Engineer: The target is S-adenosylmethionine decarboxylase: MKDLAPDIYRQRFVIEGYPVRPVTDTDIQEYLSGLSAVLDMTELLSPVTHQSDQYGWAGWIHWENSGAHFYAWDKPRLFFSVDIYTCKAFEPSTALRYTQEFFNTTELESREF

The starting antibody Fv is: VH: QVQLQESGPGLVKPSETLSLTCTVSGFSDGNPYDHWVRQAPGKGLEWLGVITSSGETYYNTPFTSRLTISVDTSKNQFSLKLSSVTAADTAVYYCAREEKGFIEHWGQGTLVTVSS VL: EIVLTQSPDFQSVTPKEKVTITCRASQSIEVFLHWYQQKPDQSPKLLIKHAKILQSGIPSRFSGSGSGTDFTLTINSLEAEDAATYYCQQRTLTSMTFGQGTKLEIK

Here is the predicted structure of the unmutated complex.
């Protein structure tokens, strides 16, 4: 894949997993605020959440250095996915461990892009 | 909102088994792991072990031969048994609920004295 | 096994002064260190999570910093009610450890 802008830093990381109960708006707000702190990202606003009849709760946060989107599924099964996209370097292992601890689960998968 | 309460005998004879129960009440909003932690008089906190939400147990190395942690989900309780106790096991015993890698909820603690 | 070593073990402190307590891990734990306060005859109370995140309801005079192996708890402008013993804590998937504690007393 050709890098169209090698002078612009971009880091993308996806974490997915199985929660043991439906994820709520409060969970997403707490998760995103904690993620901001452990990755040392400056929040531009508080986490924003929305509910969908088809999914469950979703939320996002905007940092000075891009942000993160969290999606929770209640149907057809319990599942979450969080997309992290930044223009500031972060350790993927920190994000992964934070997520593992937040949900107390060993059923996580992750992928860098 | 989550509350933990230890119960059990406050006095145990040497060589016998120390047995405590923690009763959990209130709503938990995570996937909690339940711990036992003790504190000898004038000393620091010592982690004993944990039982996970799936029932797996992990014990601090010095206690692996003497410690059993179990759960009774029908009563919302988890328990500690420490066999072959000595005076060195005299301590305040805490049950604790961990969520997200740290402990937000502690029981009030119960002093167990090992004495003849 | 990860060992947490606190310094100092004991400190006699004056109100309104800045107090610094350290915790050193035997190997890197990134930012996954937590701080607790324990007052006499009470259960421990969570102060700081993930090295620097202040727990809800904790006064802003408390702060934390560090990553890797070296961590600091700071009390800016000490209050009399801050006389207590302070513990750092970490956990792995299968274990949990506490530092040995730092006792603060008011002069």
């Amino acid at each position: 894949m050709k890098d169209l802008a090698p002078d612009i830093y971009r880091q993308r990381f996806v974490i997915e997993g199985y929660p043991v109960r439906p994820v709520t708006d409060t969970d997403i707000q707490e998760y995103l605020s904690g993620l901001s702190a452990v990755l040392d990202m400056t929040e531009l606003l508080s986490p924003v959440t929305h509910q969908s009849d088809q999914y469950g709760w979703a939320g996002w946060i905007h940092w000075e250095n891009s942000g993160a989107h969290f999606y929770a599924w209640d149907k057809p099964r319990l599942f979450f996915s969080v997309d992290i996209y930044t223009c500031k370097a972060f350790e993927p292992s920190t994000a992964l461990r934070y997520t593992q601890e937040f949900f107390n689960t060993t059923e996580l998968e992750s992928r860098e892009f | 909102q989550v509350q933990l309460q230890e119960s059990g005998p406050g006095l145990v004879k040497p060589s016998e088994t120390l047995s405590l129960t923690c009763t959990v009440s209130g709503f938990s909003d995570g996937n909690p792991y339940d711990h036992w932690v003790r504190q000898a008089p004038g000393k620091g906190l010592e982690w004993l072990g944990v039982i996970t939400s799936s029932g797996e147990t992990y014990y601090n190395t010095p206690f692996t031969s003497r410690l059993t942690i179990s759960v009774d989900t029908s009563k919302n309780q988890f328990s500690l048994k420490l066999s072959s106790v000595t005076a060195a096991d005299t301590a305040v015993y805490y049950c604790a609920r961990e969520e997200k890698g740290f402990i937000e909820h502690w029981g009030q603690g119960t002093l167990v004295t090992v004495s003849s | 096994e990860i060992v947490l070593t606190q310094s100092p073990d004991f400190q006699s402190v004056t109100p309104k002064e800045k107090v610094t307590i350290t915790c050193r891990a035997s190997q890197s734990i990134e930012v996954f260190l937590h701080w607790y306060q324990q007052k006499p005859d009470q259960s421990p109370k969570l102060l700081i999570k993930h090295a620097k995140i202040l727990q809800s309801g904790i006064p802003s005079r408390f702060s934390g910093s560090g990553s890797g192996t070296d961590f600091t708890l700071t009390i800016n402008s000490l209050e009399a009610e801050d006389a207590a013993t302070y513990y750092c804590q970490q956990r792995t998937l299968t274990s949990m450890t506490f530092g040995q504690g730092t006792k603060l007393e008011i002069k």

Analyst: All structures and binding effects here are model predictions, not experimental findings.

Engineer: With each chain numbered sequentially, is the interaction likely to be reinforced by light valine 31 to threonine and light phenylalanine 32 to tryptophan?

Analyst: No, it is likely undermined severely. Light Val31 packs against target Val38, which the more polar threonine only grazes. Light Phe32 lies against target Thr94, Arg97, Tyr98 and Glu101; tryptophan reaches Val38 but loses Glu101. Light Glu30 also loses its hydrogen bond to target Ser93.

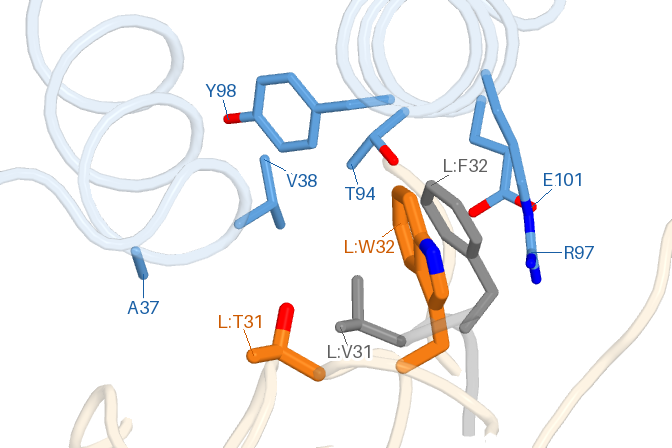
Light valine 31 to threonine and phenylalanine 32 to tryptophan appear with old side chains gray, new ones orange, and target residues, including Val38 and Tyr98, blue. Only one of the repeated predictions is pictured each time, with dashes for its possible hydrogen bonds; a bond that most other predictions lack is treated as absent in the text.

Engineer: In what direction, if any, would heavy glycine 30 to tyrosine and light phenylalanine 32 to glutamine move binding?

Analyst: Sharply downward, the model predicts. The variant has no reliable placement, so its contacts are unknown. Removing the aromatic ring from the target helix may hurt, as may adding bulk near target Arg21.

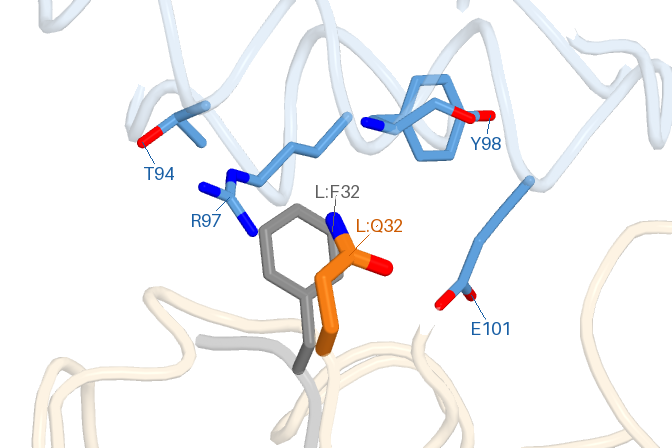
Light phenylalanine 32 to glutamine is shown beside target Thr94, Arg97, Tyr98 and Glu101.

Engineer: Does heavy glycine 101 to tyrosine, with light phenylalanine 32 to tryptophan, weaken or strengthen binding?

Analyst: It greatly weakens predicted binding. Tyrosine packs against target Gln100 and Glu101, where glycine makes little contact, but tryptophan again loses Glu101. Despite some gains elsewhere, heavy Asp29 loses its hydrogen bond to target Arg21, and heavy Asn31 its packing against target Val20 and Asn104.

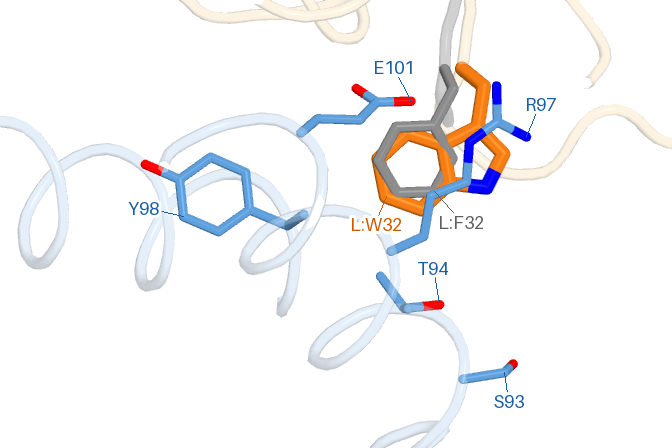
Light phenylalanine 32 to tryptophan is shown near target Thr94, Arg97, Tyr98 and Glu101.

Engineer: Say what heavy lysine 100 to asparagine and light phenylalanine 32 to leucine do to the interaction.

Analyst: They are expected to loosen it greatly. Heavy Lys100 forms a salt bridge with target Glu30 and rests on target Phe102. The new pose is uncertain, but neutral asparagine cannot form that bridge, and leucine lacks phenylalanine's flat face.

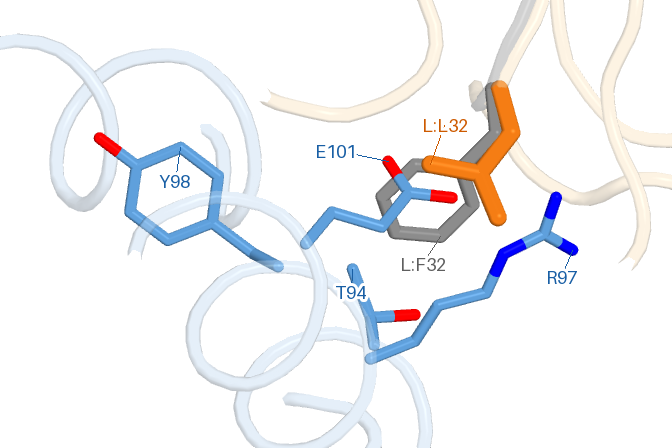
Light phenylalanine 32 to leucine is overlaid on the baseline pose beside target Arg97 and Tyr98.

Engineer: Do heavy glycine 30 to serine and heavy serine 54 to glycine reduce affinity?

Analyst: No, predicted affinity seems steady. Heavy position 30 still just brushes target Arg21, and heavy 54 has no lasting contact either way. Light Lys52 gains packing against target Ala37, without evident benefit. The starting design remains the baseline.

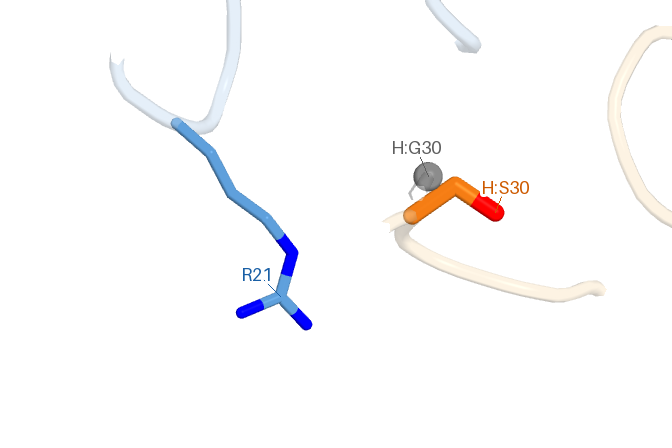
Heavy glycine 30 to serine is shown beside target Arg21.

Engineer: Does the variant with heavy lysine 100 to asparagine and light phenylalanine 32 to glutamine outperform the baseline?

Analyst: No, it is predicted to underperform by far. No dependable pose emerges, but the substitutions remove both the charge that pairs with target Glu30 and the ring that meets target Tyr98.

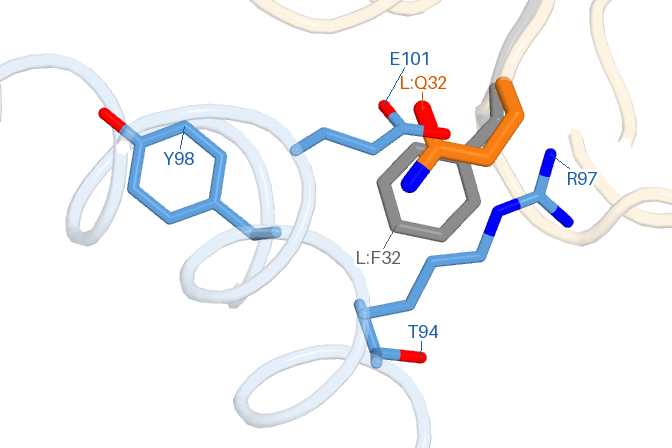
Light phenylalanine 32 to glutamine is overlaid on the baseline pose beside target Thr94 and Tyr98.

Engineer: Is the interaction likely to be reinforced by heavy glycine 101 to lysine and light phenylalanine 32 to tyrosine?

Analyst: No, it is likely undermined badly, and the new contacts are unresolved. Glycine sits close to target Glu101, so lysine might seem complementary, but the loop may need glycine's small size or flexibility. Tyrosine's added hydroxyl could also contribute.

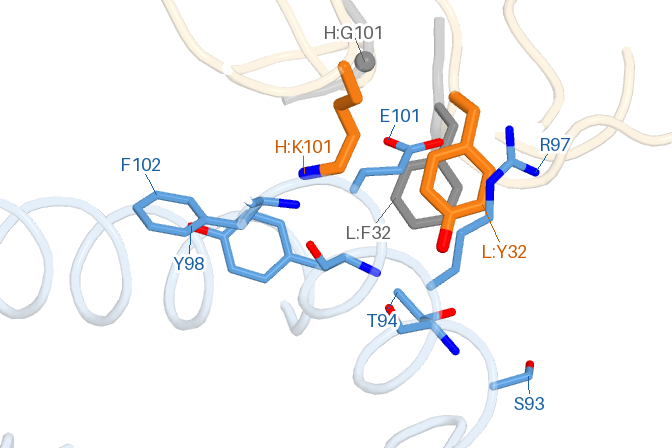
Heavy glycine 101 to lysine and light phenylalanine 32 to tyrosine are overlaid on the baseline pose near target Tyr98 and Glu101.

Engineer: Which way, if any, would heavy glycine 101 to isoleucine and light arginine 91 to tyrosine move binding?

Analyst: Far downward, as modelled. Light Arg91 hydrogen-bonds to target Asn104 through its side chain and to target Arg97 through its backbone. Without a trustworthy pose, a lost Asn104 bond and crowding by isoleucine are only possibilities.

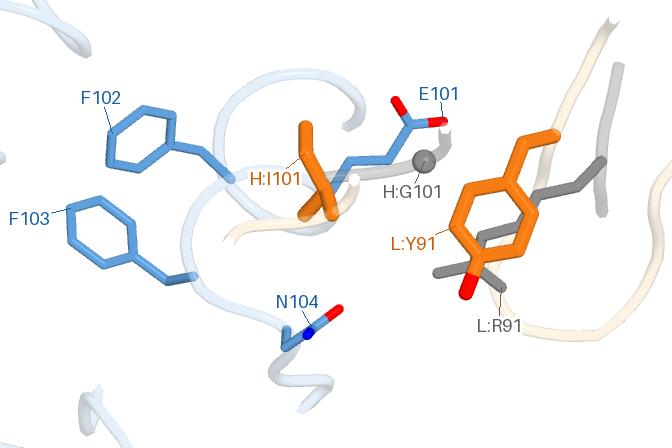
Heavy glycine 101 to isoleucine and light arginine 91 to tyrosine appear near target Glu101 and Asn104.

Engineer: Do light phenylalanine 32 to tyrosine and light histidine 50 to tryptophan weaken or strengthen binding?

Analyst: They weaken it in the prediction. Tyrosine gives up packing against target Thr94 but hydrogen-bonds to the backbone of Thr94 and Tyr98. Tryptophan keeps histidine's contacts with target Val38 and Tyr98. The contacts do not readily explain the decline.

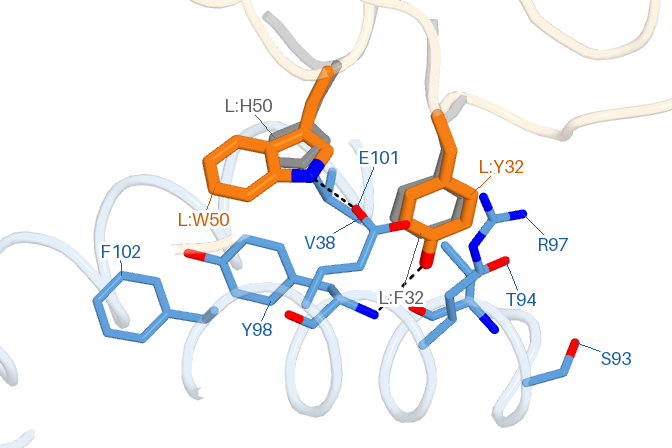
Light phenylalanine 32 to tyrosine and histidine 50 to tryptophan appear near target Val38, Thr94 and Tyr98.

Engineer: Say what heavy aspartate 29 to glycine and heavy tyrosine 33 to tryptophan do to the interaction.

Analyst: They are predicted to tighten it. Heavy position 29 loses its backbone hydrogen bond to target Arg21, while tryptophan, like tyrosine, rests against target Asn104. A broader ring or a more flexible loop may help, though neither is tested alone. Both substitutions enter the baseline.

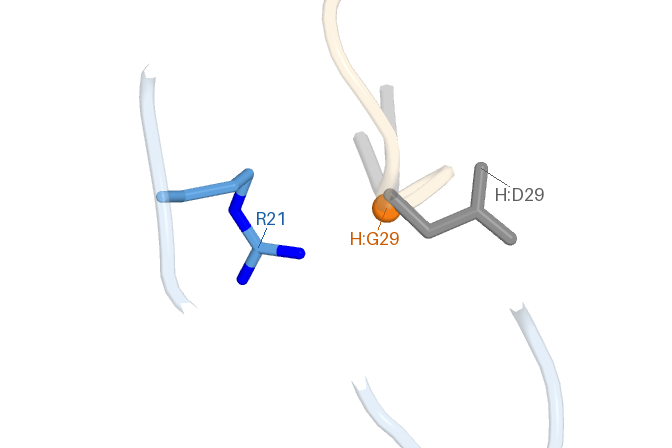
Heavy aspartate 29 to glycine is shown beside target Arg21.

Engineer: Do heavy glutamate 98 to asparagine and light threonine 92 to aspartate reduce affinity?

Analyst: No, computed affinity seems to increase. Glutamate hardly reaches target Asn104, whereas asparagine hydrogen-bonds to it through both backbone and side chain. Light His50 gains a hydrogen bond to target Glu101 as heavy Lys100 loses a backbone one. The neutral amide plausibly suits Asn104, though light position 92, without stable contact before or after, may contribute. Both substitutions are carried forward.

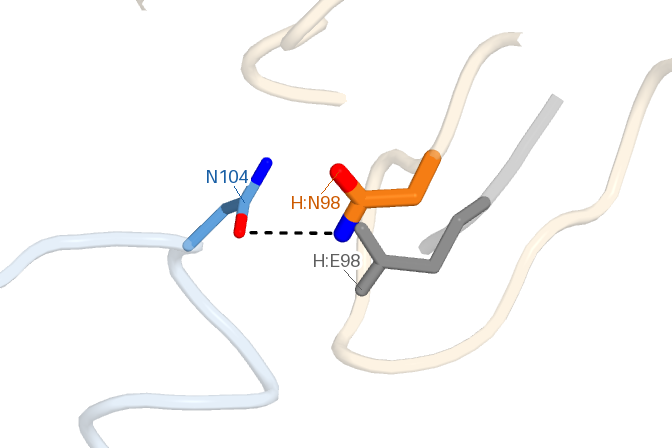
Heavy glutamate 98 to asparagine is shown beside target Asn104.

Engineer: Does the variant with heavy glycine 101 to arginine and light phenylalanine 32 to glutamine outperform this baseline?

Analyst: No, it is expected to fall far short. Its placement is unclear, but it loses the ring against the helix and adds a long side chain where glycine skims target Glu101 and Asn104.

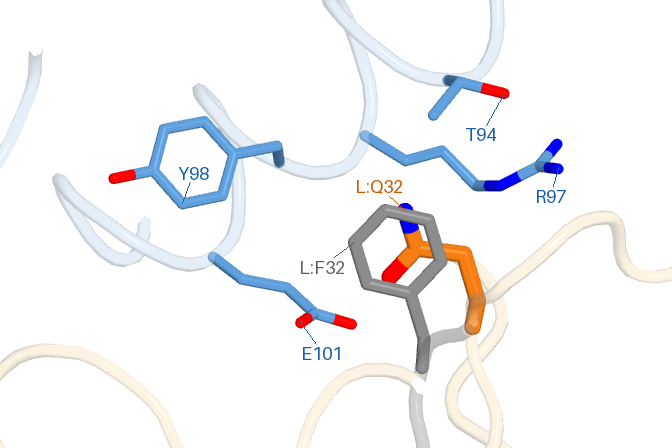
Light phenylalanine 32 to glutamine appears with target Thr94, Arg97, Tyr98 and Glu101.

Engineer: Are heavy serine 53 to asparagine and heavy tyrosine 58 to tryptophan likely to reinforce the interaction?

Analyst: No, they likely undermine it. Heavy position 53 still grazes target Val20, and heavy 58 still lacks lasting contact. Light Gln90 gains a hydrogen bond to target Arg97 while light Ile53 loses packing against target Ala37, leaving the cause unclear.

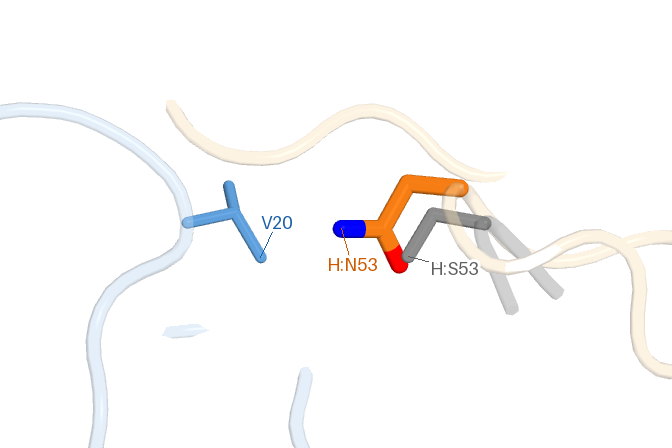
Heavy serine 53 to asparagine is shown beside target Val20.

Engineer: In what direction, if any, would heavy lysine 100 to tyrosine and light isoleucine 29 to leucine move binding?

Analyst: Downward, by prediction. Tyrosine preserves packing against target Phe102 but forfeits the salt bridge to target Glu30, the probable cost. Leucine, like isoleucine, only brushes target Arg97.

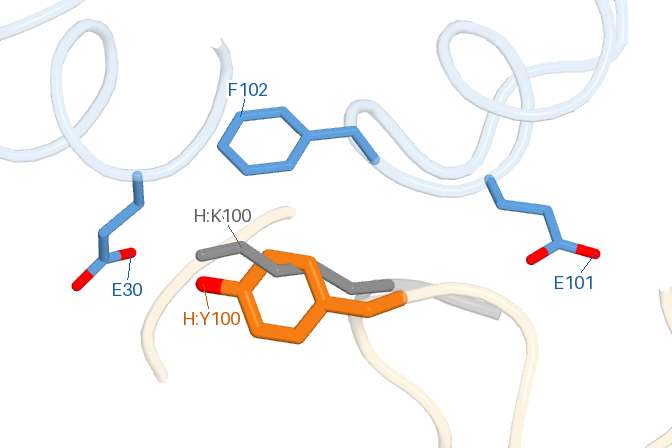
Heavy lysine 100 to tyrosine is shown near target Glu30 and Phe102.

Engineer: Does heavy serine 54 to glycine, with heavy lysine 100 to tyrosine, weaken or strengthen binding?

Analyst: It weakens modelled binding. Again, packing against target Phe102 survives and the salt bridge disappears. Heavy position 54 stays out of regular contact, and its glycine also occurs in the earlier neutral variant, which points toward the lost lysine.

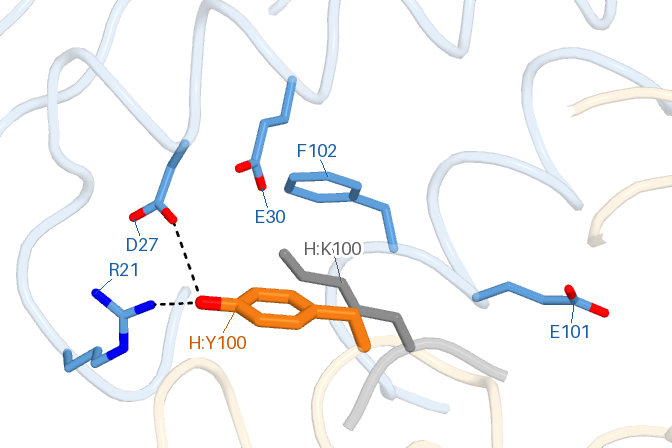
Heavy lysine 100 to tyrosine appears with target Asp27, Glu30 and Phe102.

Engineer: Say what heavy tryptophan 33 to asparagine and light arginine 91 to tyrosine do to the interaction.

Analyst: They loosen it in the model. In the baseline, heavy Trp33 packs against target Asn104 and hydrogen-bonds to its backbone; asparagine scarcely reaches it. Light Tyr91 keeps the backbone bond to target Arg97 but loses arginine's bond to Asn104. Heavy Gly30, Asn31 and Asn98 also lose hydrogen bonds, suggesting an interdependent network.

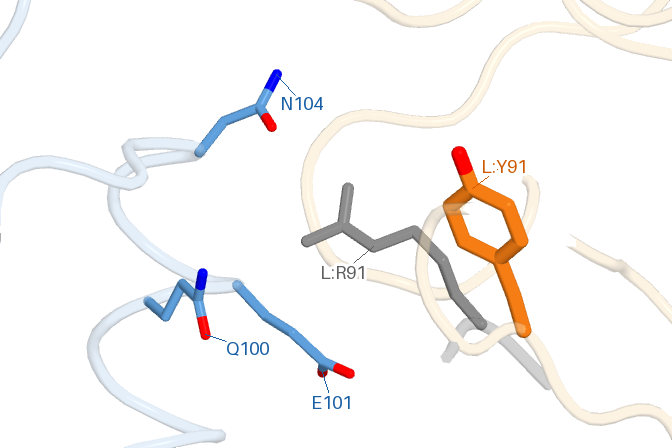
Light arginine 91 to tyrosine is shown near target Gln100, Glu101 and Asn104.

Engineer: Which design is best overall?

Analyst: The one combining heavy aspartate 29 to glycine, tyrosine 33 to tryptophan and glutamate 98 to asparagine with light threonine 92 to aspartate. It is predicted to bind far better than the start: VH: QVQLQESGPGLVKPSETLSLTCTVSGFSGGNPWDHWVRQAPGKGLEWLGVITSSGETYYNTPFTSRLTISVDTSKNQFSLKLSSVTAADTAVYYCARNEKGFIEHWGQGTLVTVSS VL: EIVLTQSPDFQSVTPKEKVTITCRASQSIEVFLHWYQQKPDQSPKLLIKHAKILQSGIPSRFSGSGSGTDFTLTINSLEAEDAATYYCQQRDLTSMTFGQGTKLEIK

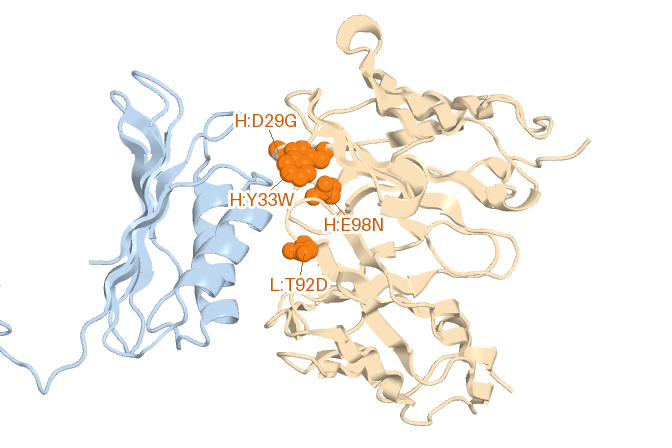
The final complex shows the target pale blue, the binder pale orange, and side chains that differ from the start as orange spheres.

Engineer: What does this target want from a binder?

Analyst: On the target's helices, the predictions favor light Phe32 against Thr94, Arg97, Tyr98 and Glu101, with light Val31, His50 and Ile53 covering the nonpolar patch at Ala37 and Val38. Light Glu30 supplies hydrogen bonds to target Ser93 and Thr94, and heavy Lys100 a positive charge for target Glu30.

Around target Asn104, they favor a broad ring at heavy 33 and hydrogen-bonding side chains in heavy Asn31, heavy Asn98 and light Arg91. Target Arg21 is met by the backbones of heavy Gly29 and Gly30 in the final design.

The predictions disfavor replacing light Phe32, light Arg91 or heavy Lys100, or enlarging heavy Gly101. Every such variant fares worse, even with added contacts, although the paired substitutions leave each position's share an inference.